User: The target is a DUF2203 family protein from a Chloroflexota bacterium.

Target sequence: MDAANETLPEAREILTVLAEHRLELIRLRDRLLELQNGDDAGGGGEALGRRDVAVADEKRLRLRMQGIIDQMQASVARLEELSITLRDIQTGLIDFPALVAGRQICLCWRLGEDQIEWWHELSEGFGGRRRLSELE

Starting nanobody, numbered sequentially: EVQLVESGGGLVQAGGSLRLSCAASGFSLRYSEVYWYRQAPGKEREWVAAIDSAGTTFYADSVKGRFTISRDNSKNTVYLQMNSLKPEDTAVYYCNVEYLDFIDGTQDYWGQGTQVTVSS

Folding the sequences together gives this model.
């Protein structure tokens, strides 16, 4: 219990950065879709030069998106090193594995909460969580 | 395109062994949780084993000591080694993956299943 709570300051930082990266990834994806849809208009004349610029713009967007994905993957790997399972980036929901009386459960925590005070069954999610004080 | 393909099922005598594979394509298993379930005729699907992204393994009581789940991220594959098989282990075995998609959140993928038949 105390070991899991000691990871929360770092987990808060990682989850905040992950949420910011997710929003940027969405913006870039939306821009990429706009570029792809905007290219279906029929064009005459010297379309080759404009096509080269459009291809270069898509390449830059894809490279930026991959860079963000790589950073997010490293963040998830760091959470895993702390024995944290990431459940939802948008709300900052995480689980910790725990063993109570030979029974495997999940300790449950969400960004904005203080210390870990909740648990749920492995098959349940946030909606099924209960207070730790309700364990024997 | 995302796919899970189970393989390694078949007919085996009681006391025998089989190794099931779950190979993923279209995404990396490195950051995924992988579950094995099984469903016997006329029964509900039951959880068998799991391996989380950190490599921690979990087992149902009915298979502890006989089954081993493992992952090989270089082959993008998870295995279920089944030893000391019993007729009660006869079922269709399903691979289930919870994959974290950074935009759309946690995604849930299932394979088609592979038949394991243990004869006495």
């Amino acid at each position: 219990m105390d070991a899991a709570n000691e990871t929360l300051p770092e987990a808060r930082e990682i989850l905040t950065v992950l949420a910011e990266h997710r929003l940027e990834l969405i913006r870039l994806r939306d821009r990429l879709l706009e570029l792809q849809n905007g290219d279906d208009a029929g064009g005459g004349g010297e379309a080759l030069g404009r096509r080269d610029v459009a291809v270069a713009d898509e390449k830059r967007l894809r490279l930026r998106m991959q860079g963000i994905i790589d950073q997010m993957q490293a963040s998830v790997a760091r959470l895993e090193e702390l024995s944290i399972t990431l459940r939802d980036i948008q709300t900052g929901l995480i689980d910790f594995p725990a063993l109570v009386a030979g029974r495997q459960i999940c300790l449950c925590w969400r960004l904005g909460e203080d210390q870990i005070e909740w648990w749920h069954e492995l098959s349940e999610g946030f909606g099924g969580r209960r207070r730790l004080s309700e364990l024997e | 395109e995302v796919q899970l393909v189970e393989s390694g099922g078949g007919l085996v005598q009681a006391g025998g062994s089989l190794r099931l594979s779950c190979a993923a394509s279209g995404f990396s298993l490195r950051y995924s949780e992988v579950y094995w379930y099984r469903q016997a005729p006329g029964k509900e699907r039951e959880w068998v084993a799991a391996i989380d992204s950190a490599g921690t393994t979990f087992y149902a009581d009915s298979v502890k000591g006989r089954f081993t789940i493992s992952r090989d991220n270089s082959k993008n594959t998870v295995y279920l080694q089944m030893n000391s098989l019993k007729p009660e282990d006869t079922a269709v075995y399903y691979c289930n993956v919870e994959y974290l998609d950074f935009i759309d959140g946690t995604q849930d993928y299932w394979g088609q299943g592979t038949q394991v038949t243990v004869s006495s």

All structures and outcomes here come from computer predictions, not experiments.

Which way, if any, do the binder edits E33→F in CDR1 and S53→Y in CDR2 move predicted binding?

Advisor: Upward, and both carry forward. F33 trades a salt bridge with target R87 for packing against T85 and R87. S53 hydrogen-bonded to target E80, whereas Y53 lies against V76, E80, T85 and L86 and hydrogen-bonds to L86's backbone. The rings probably bury more surface, though their contributions can't be separated.

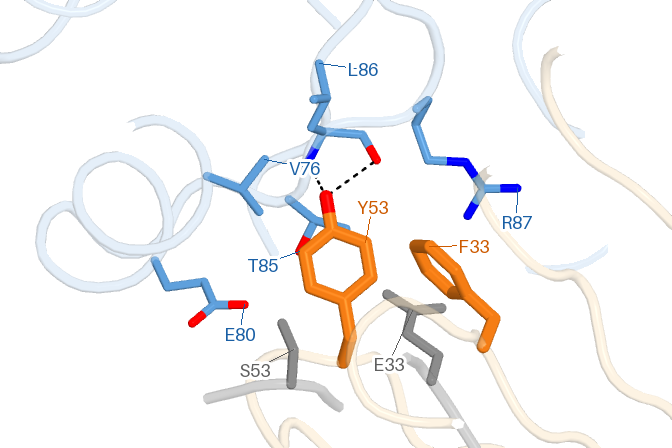
E33→F and S53→Y near V76, E80 and T85–R87, with old side chains gray, new ones orange and target residues blue. Dashes in these pictures mark polar contacts in a single prediction; some don't hold up in repeat predictions, and the text doesn't count them.

User: Does F58→Y in CDR2 weaken predicted binding?

Advisor: No, it strengthens it, and Y58 joins the running best. The ring keeps target Q104 and L122 but loses P97. No new hydrogen bond appears, so the contacts leave the gain unexplained.

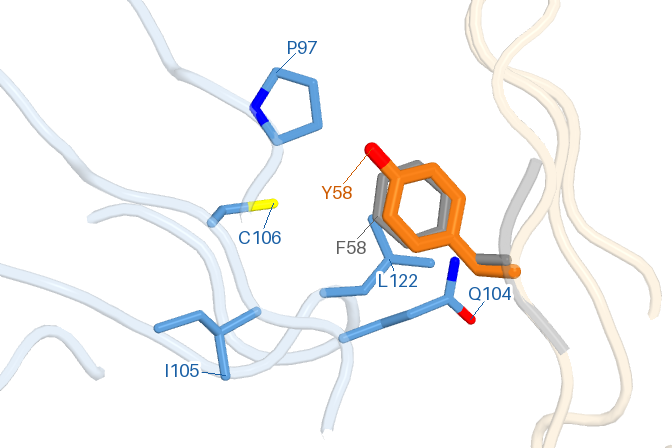
F58→Y near target P97, Q104 and L122.

User: Do T57→G and Y59→R in CDR2 improve predicted binding?

Advisor: No, they make it far worse, and both are dropped. T57's backbone hydrogen bond to target Q104 disappears, as does Y59's light contact there. Glycine may loosen this stretch, but arginine could also be responsible.

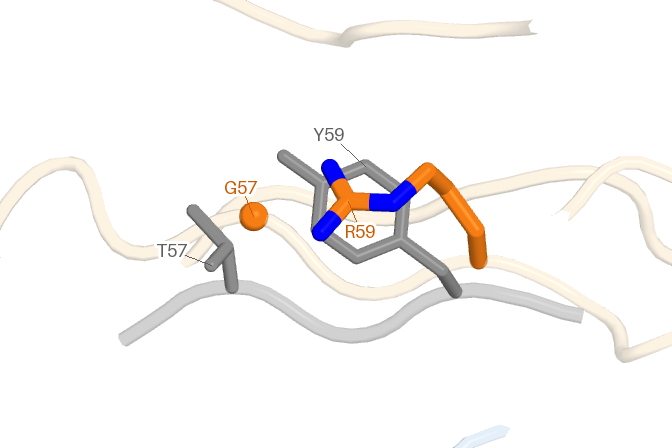
T57→G and Y59→R, with no target residue close enough to draw.

User: Is predicted binding lower or higher after E98→Q in CDR3?

Advisor: Lower, so E98 stays. Its salt bridge with target R87 becomes a hydrogen bond, and binder L100 loses target I89. The neutral amide apparently gains nothing here to replace the charge attraction.

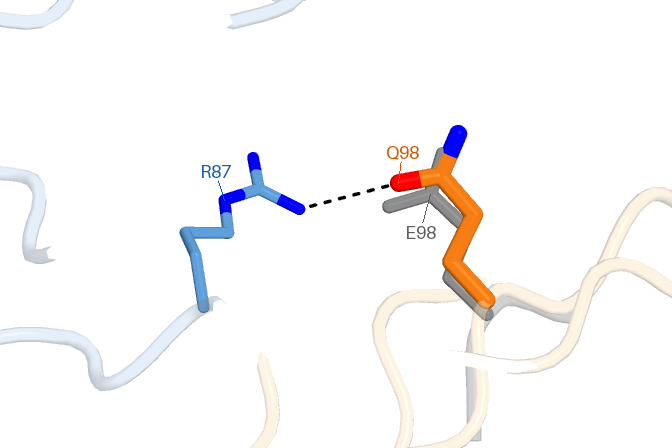
E98→Q beside target R87.

User: In what direction, if any, does F102→M in CDR3 move predicted binding?

Advisor: Sharply downward, so F102 stays. Its ring nestles among target I69, M72, Q73, V76 and I89, while methionine keeps only M72 and Q73. A slim, flexible chain probably underfills this largely hydrophobic site.

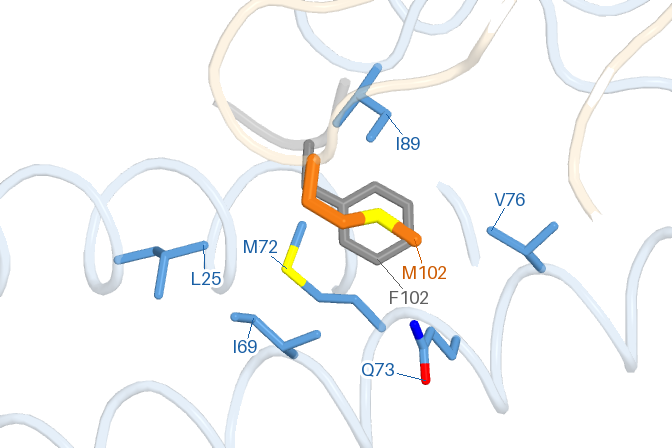
F102→M among target I69, M72, Q73, V76 and I89.

User: Do F102→S and D104→L in CDR3 make a weaker predicted binder?

Advisor: Yes, much weaker, and neither is kept. The binder can't be placed reliably, so its new contacts are unknown. D104 had no stable target contact, making the loss of F102's ring the likelier cause, though the edits aren't separated.

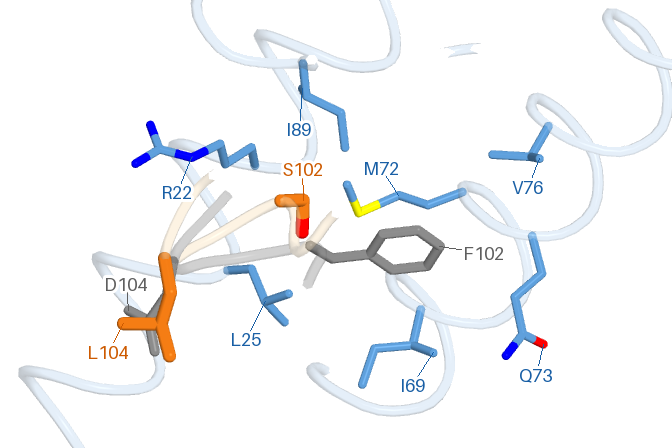
F102→S and D104→L overlaid on the earlier pose, near target R22, M72, V76 and I89.

User: Does I103→S in CDR3 improve predicted binding?

Advisor: No, it makes it far worse, with no trustworthy docking, so I103 stays. Isoleucine rests against target L25, I26 and R29, and its backbone hydrogen-bonds to R22. Serine offers the same backbone, which suggests that the hydrophobic side chain is what holds this spot.

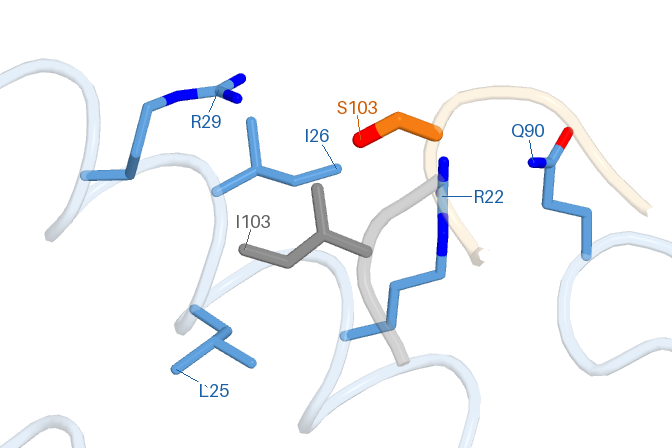
I103→S overlaid on the earlier pose, near target R22, L25, I26 and R29.

User: Is predicted binding lower or higher after Y58→G in CDR2?

Advisor: Higher, and G58 enters the running best. Tyrosine lay against target Q104 and L122, while glycine only grazes L122. Binder W47 shifts from L122 to S123 and T56 reaches Q104, although T57's bond to Q104 and L100's contact with I89 go. Neighbors may settle better, but since tyrosine also beat phenylalanine, size alone is no explanation.

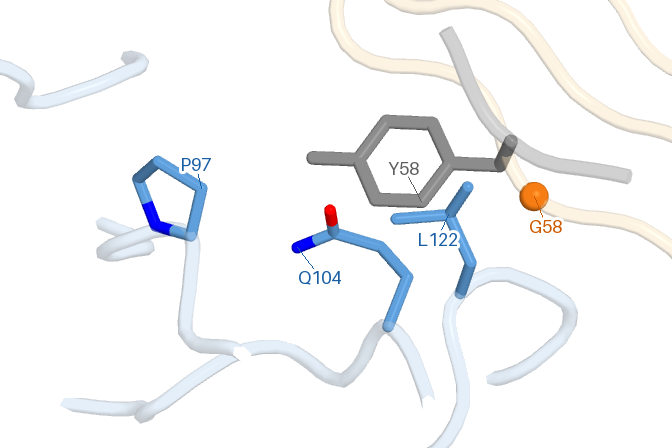
Y58→G near target P97, Q104 and L122.

User: Which way, if any, does R30→K in CDR1 move predicted binding?

Advisor: It stays about level, and R30 remains. Lysine loses arginine's salt bridge with target E80, while binder T106 picks up target F126. That bridge seems dispensable, or its loss is offset.

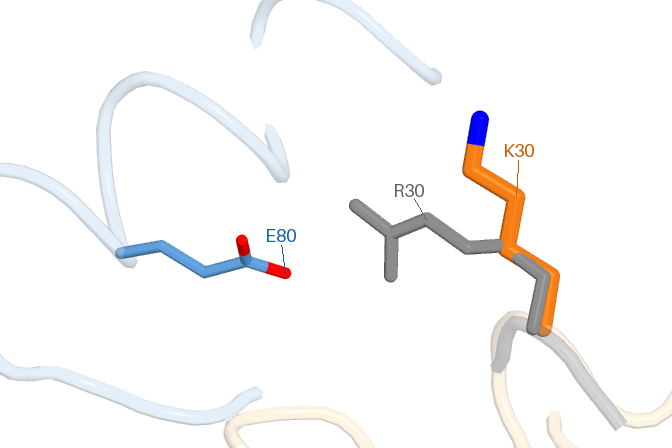
R30→K near target E80.

User: Do F33→P in CDR1 and G58→L in CDR2 weaken predicted binding?

Advisor: Yes, greatly, and both are discarded. No dependable arrangement of the complex emerges. Proline removes the ring against target T85 and R87 and may distort the backbone, while leucine adds bulk near target L122. Either could contribute.

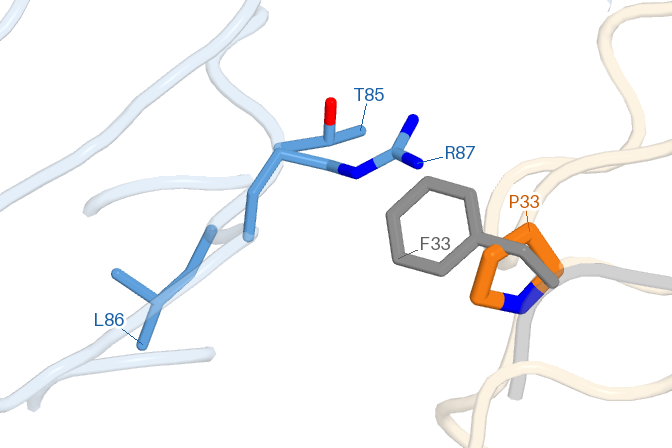
F33→P overlaid on the earlier pose, near target T85, L86 and R87.

User: Do E98→Q and L100→I together in CDR3 improve predicted binding?

Advisor: Yes, and this becomes the running best. Q98 again swaps the salt bridge with target R87 for a hydrogen bond, but now also meets G125 and F126 and bonds to F126's backbone. I100 keeps target L86 and adds R87, and binder Y35 reaches G125. Since E98→Q alone hurt, its value seems to depend on context, perhaps I100 or the intervening G58.

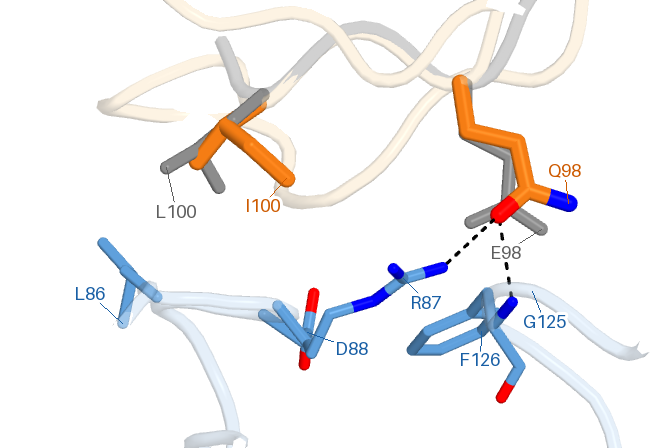
E98→Q and L100→I near target L86, R87, G125 and F126.

User: Is predicted binding lower or higher after the reversions Y53→S and Q98→E?

Advisor: Much lower, so Y53 and Q98 stay. Serine hydrogen-bonds to target E80 but gives up V76, T85 and L86's backbone. Glutamate regains the R87 salt bridge but loses G125 and F126. The broader contacts seem more valuable, though neither reversion is isolated.

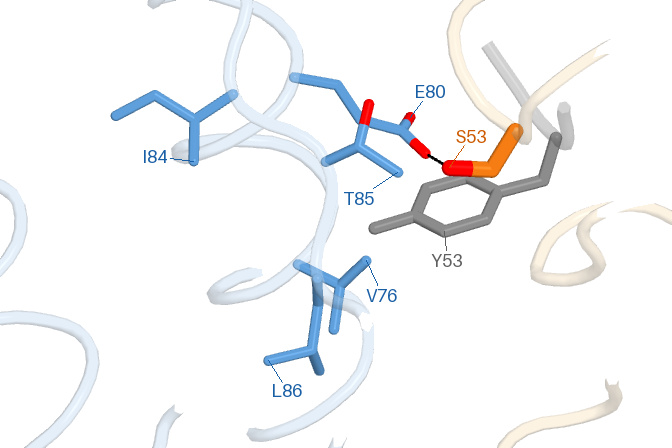
Y53→S near target V76, E80, T85 and L86.

User: In what direction, if any, does A50→N in CDR2 move predicted binding?

Advisor: Hardly at all, and A50 remains. Alanine brushes target L122, and asparagine brushes L122 and S123 without forming a hydrogen bond. Some contacts lapse elsewhere, but this position seems peripheral.

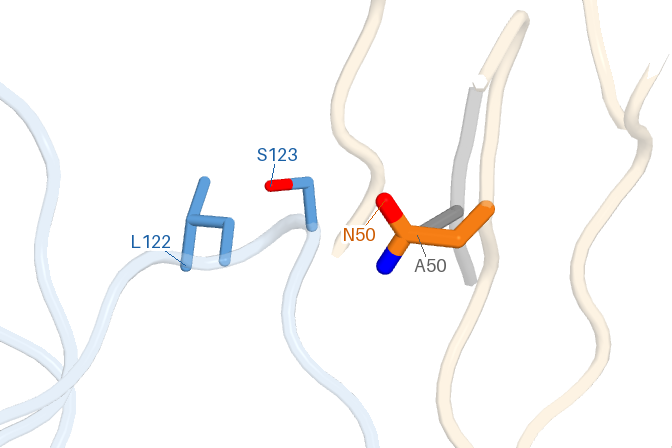
A50→N near target L122 and S123.

User: Do D52→G in CDR2 and F102→L in CDR3 make a weaker predicted binder?

Advisor: Yes, far weaker, with the binder's placement uncertain, and neither is kept. D52 only skimmed target T85, whereas F102 sat against M72, Q73, V76 and I89. Leucine may fill that site poorly, as methionine seemed to, but glycine could also unsettle CDR2.

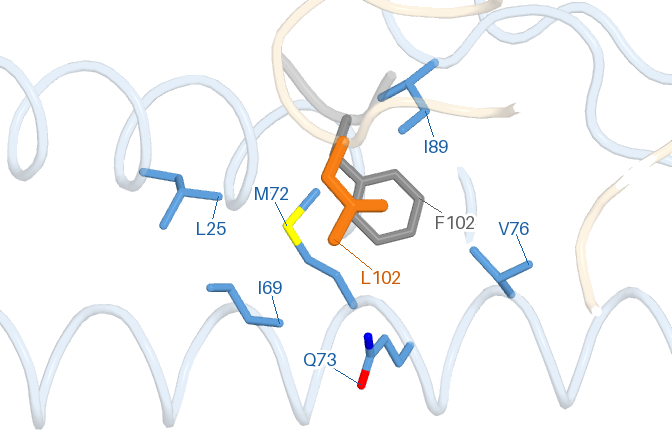
F102→L overlaid near target M72, Q73, V76 and I89.

User: Do Y31→N in CDR1 and I103→Y in CDR3 improve predicted binding?

Advisor: No, they make it far worse, and both are dropped. Y31 covered target Q73 and V76, while asparagine merely grazes V76. Y103 keeps L25, R29 and the backbone bond to R22, but exchanges I26 for M65. Lost coverage at 31 or an ill-fitting ring at 103 could explain it.

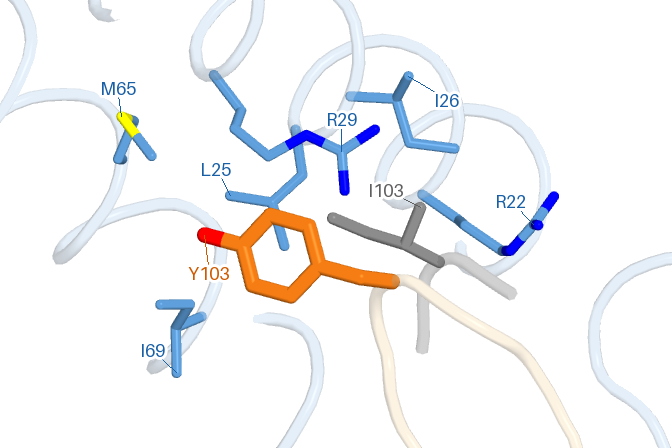
I103→Y near target R22, L25, I26, R29 and M65.

User: Is predicted binding lower or higher after Y35→L in CDR1?

Advisor: Lower, so Y35 stays. Tyrosine hydrogen-bonds to target R87 and touches G125, while leucine contacts S123 instead. Binder F33 also loses target T85 and L86, suggesting that Y35 both supplies a polar tip and supports its neighbor.

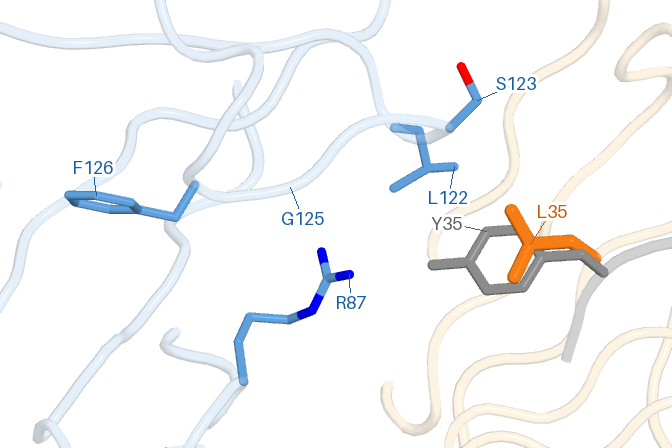
Y35→L near target R87, S123 and G125.

User: Which way, if any, does T57→Q in CDR2 move predicted binding?

Advisor: It is essentially unchanged, and T57 remains. Both residues hydrogen-bond to target Q104 through their own backbone, which probably explains the tolerance.

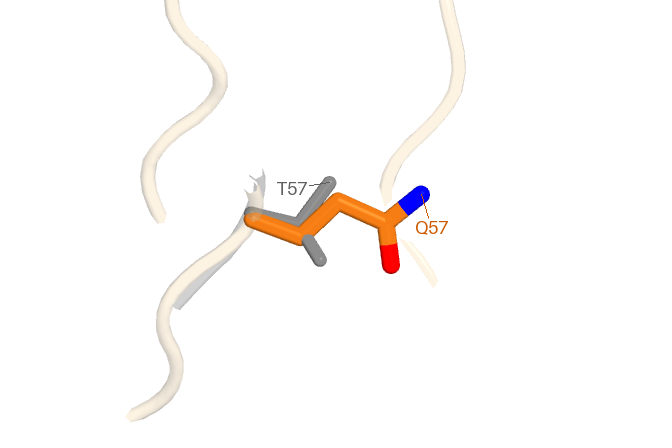
T57→Q, with no target residue close enough to draw.

User: Which design is best overall, and what does this target want?

Advisor: The best carries E33→F, S53→Y, F58→G, E98→Q and L100→I. It is predicted to bind far better than the start, with a confidently modelled interface.

Final sequence: EVQLVESGGGLVQAGGSLRLSCAASGFSLRYSFVYWYRQAPGKEREWVAAIDYAGTTGYADSVKGRFTISRDNSKNTVYLQMNSLKPEDTAVYYCNVQYIDFIDGTQDYWGQGTQVTVSS

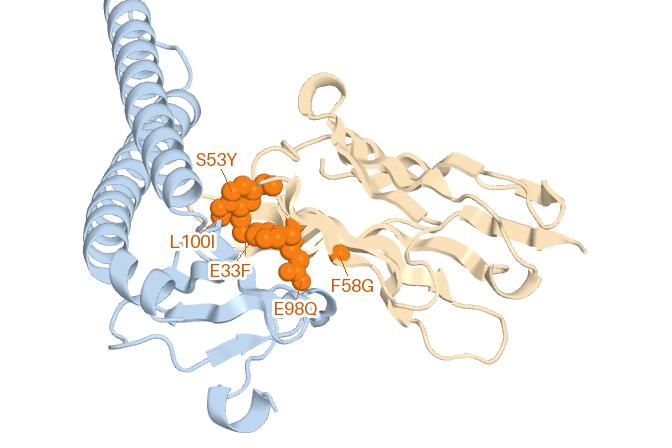
The final complex, with the target pale blue, the binder pale orange and changed side chains as orange spheres.

The predictions favor hydrophobic CDR3 anchors against the target's helices: a phenylalanine ring at binder position 102 for M72, Q73, V76 and I89, and a branched isoleucine at 103 for L25, I26 and R29.

Along the target's T85–R87 strand, they favor aromatic F33 and Y53 as a pair, plus Y35 for its hydrogen bond to R87. Neutral Q98, reaching target R87 and F126, is favored alongside I100, and glycine does best at 58. Binder positions 30, 50 and 57 tolerate lysine, asparagine and glutamine, respectively.

They disfavor methionine at 102, serine at 103, leucine at 35, and glutamine at 98 in the design with Y58 and L100. Other residues at 102, proline at 33, asparagine at 31, tyrosine at 103 and glycine at 52 or 57 also warrant caution, though each fares badly only in a paired edit.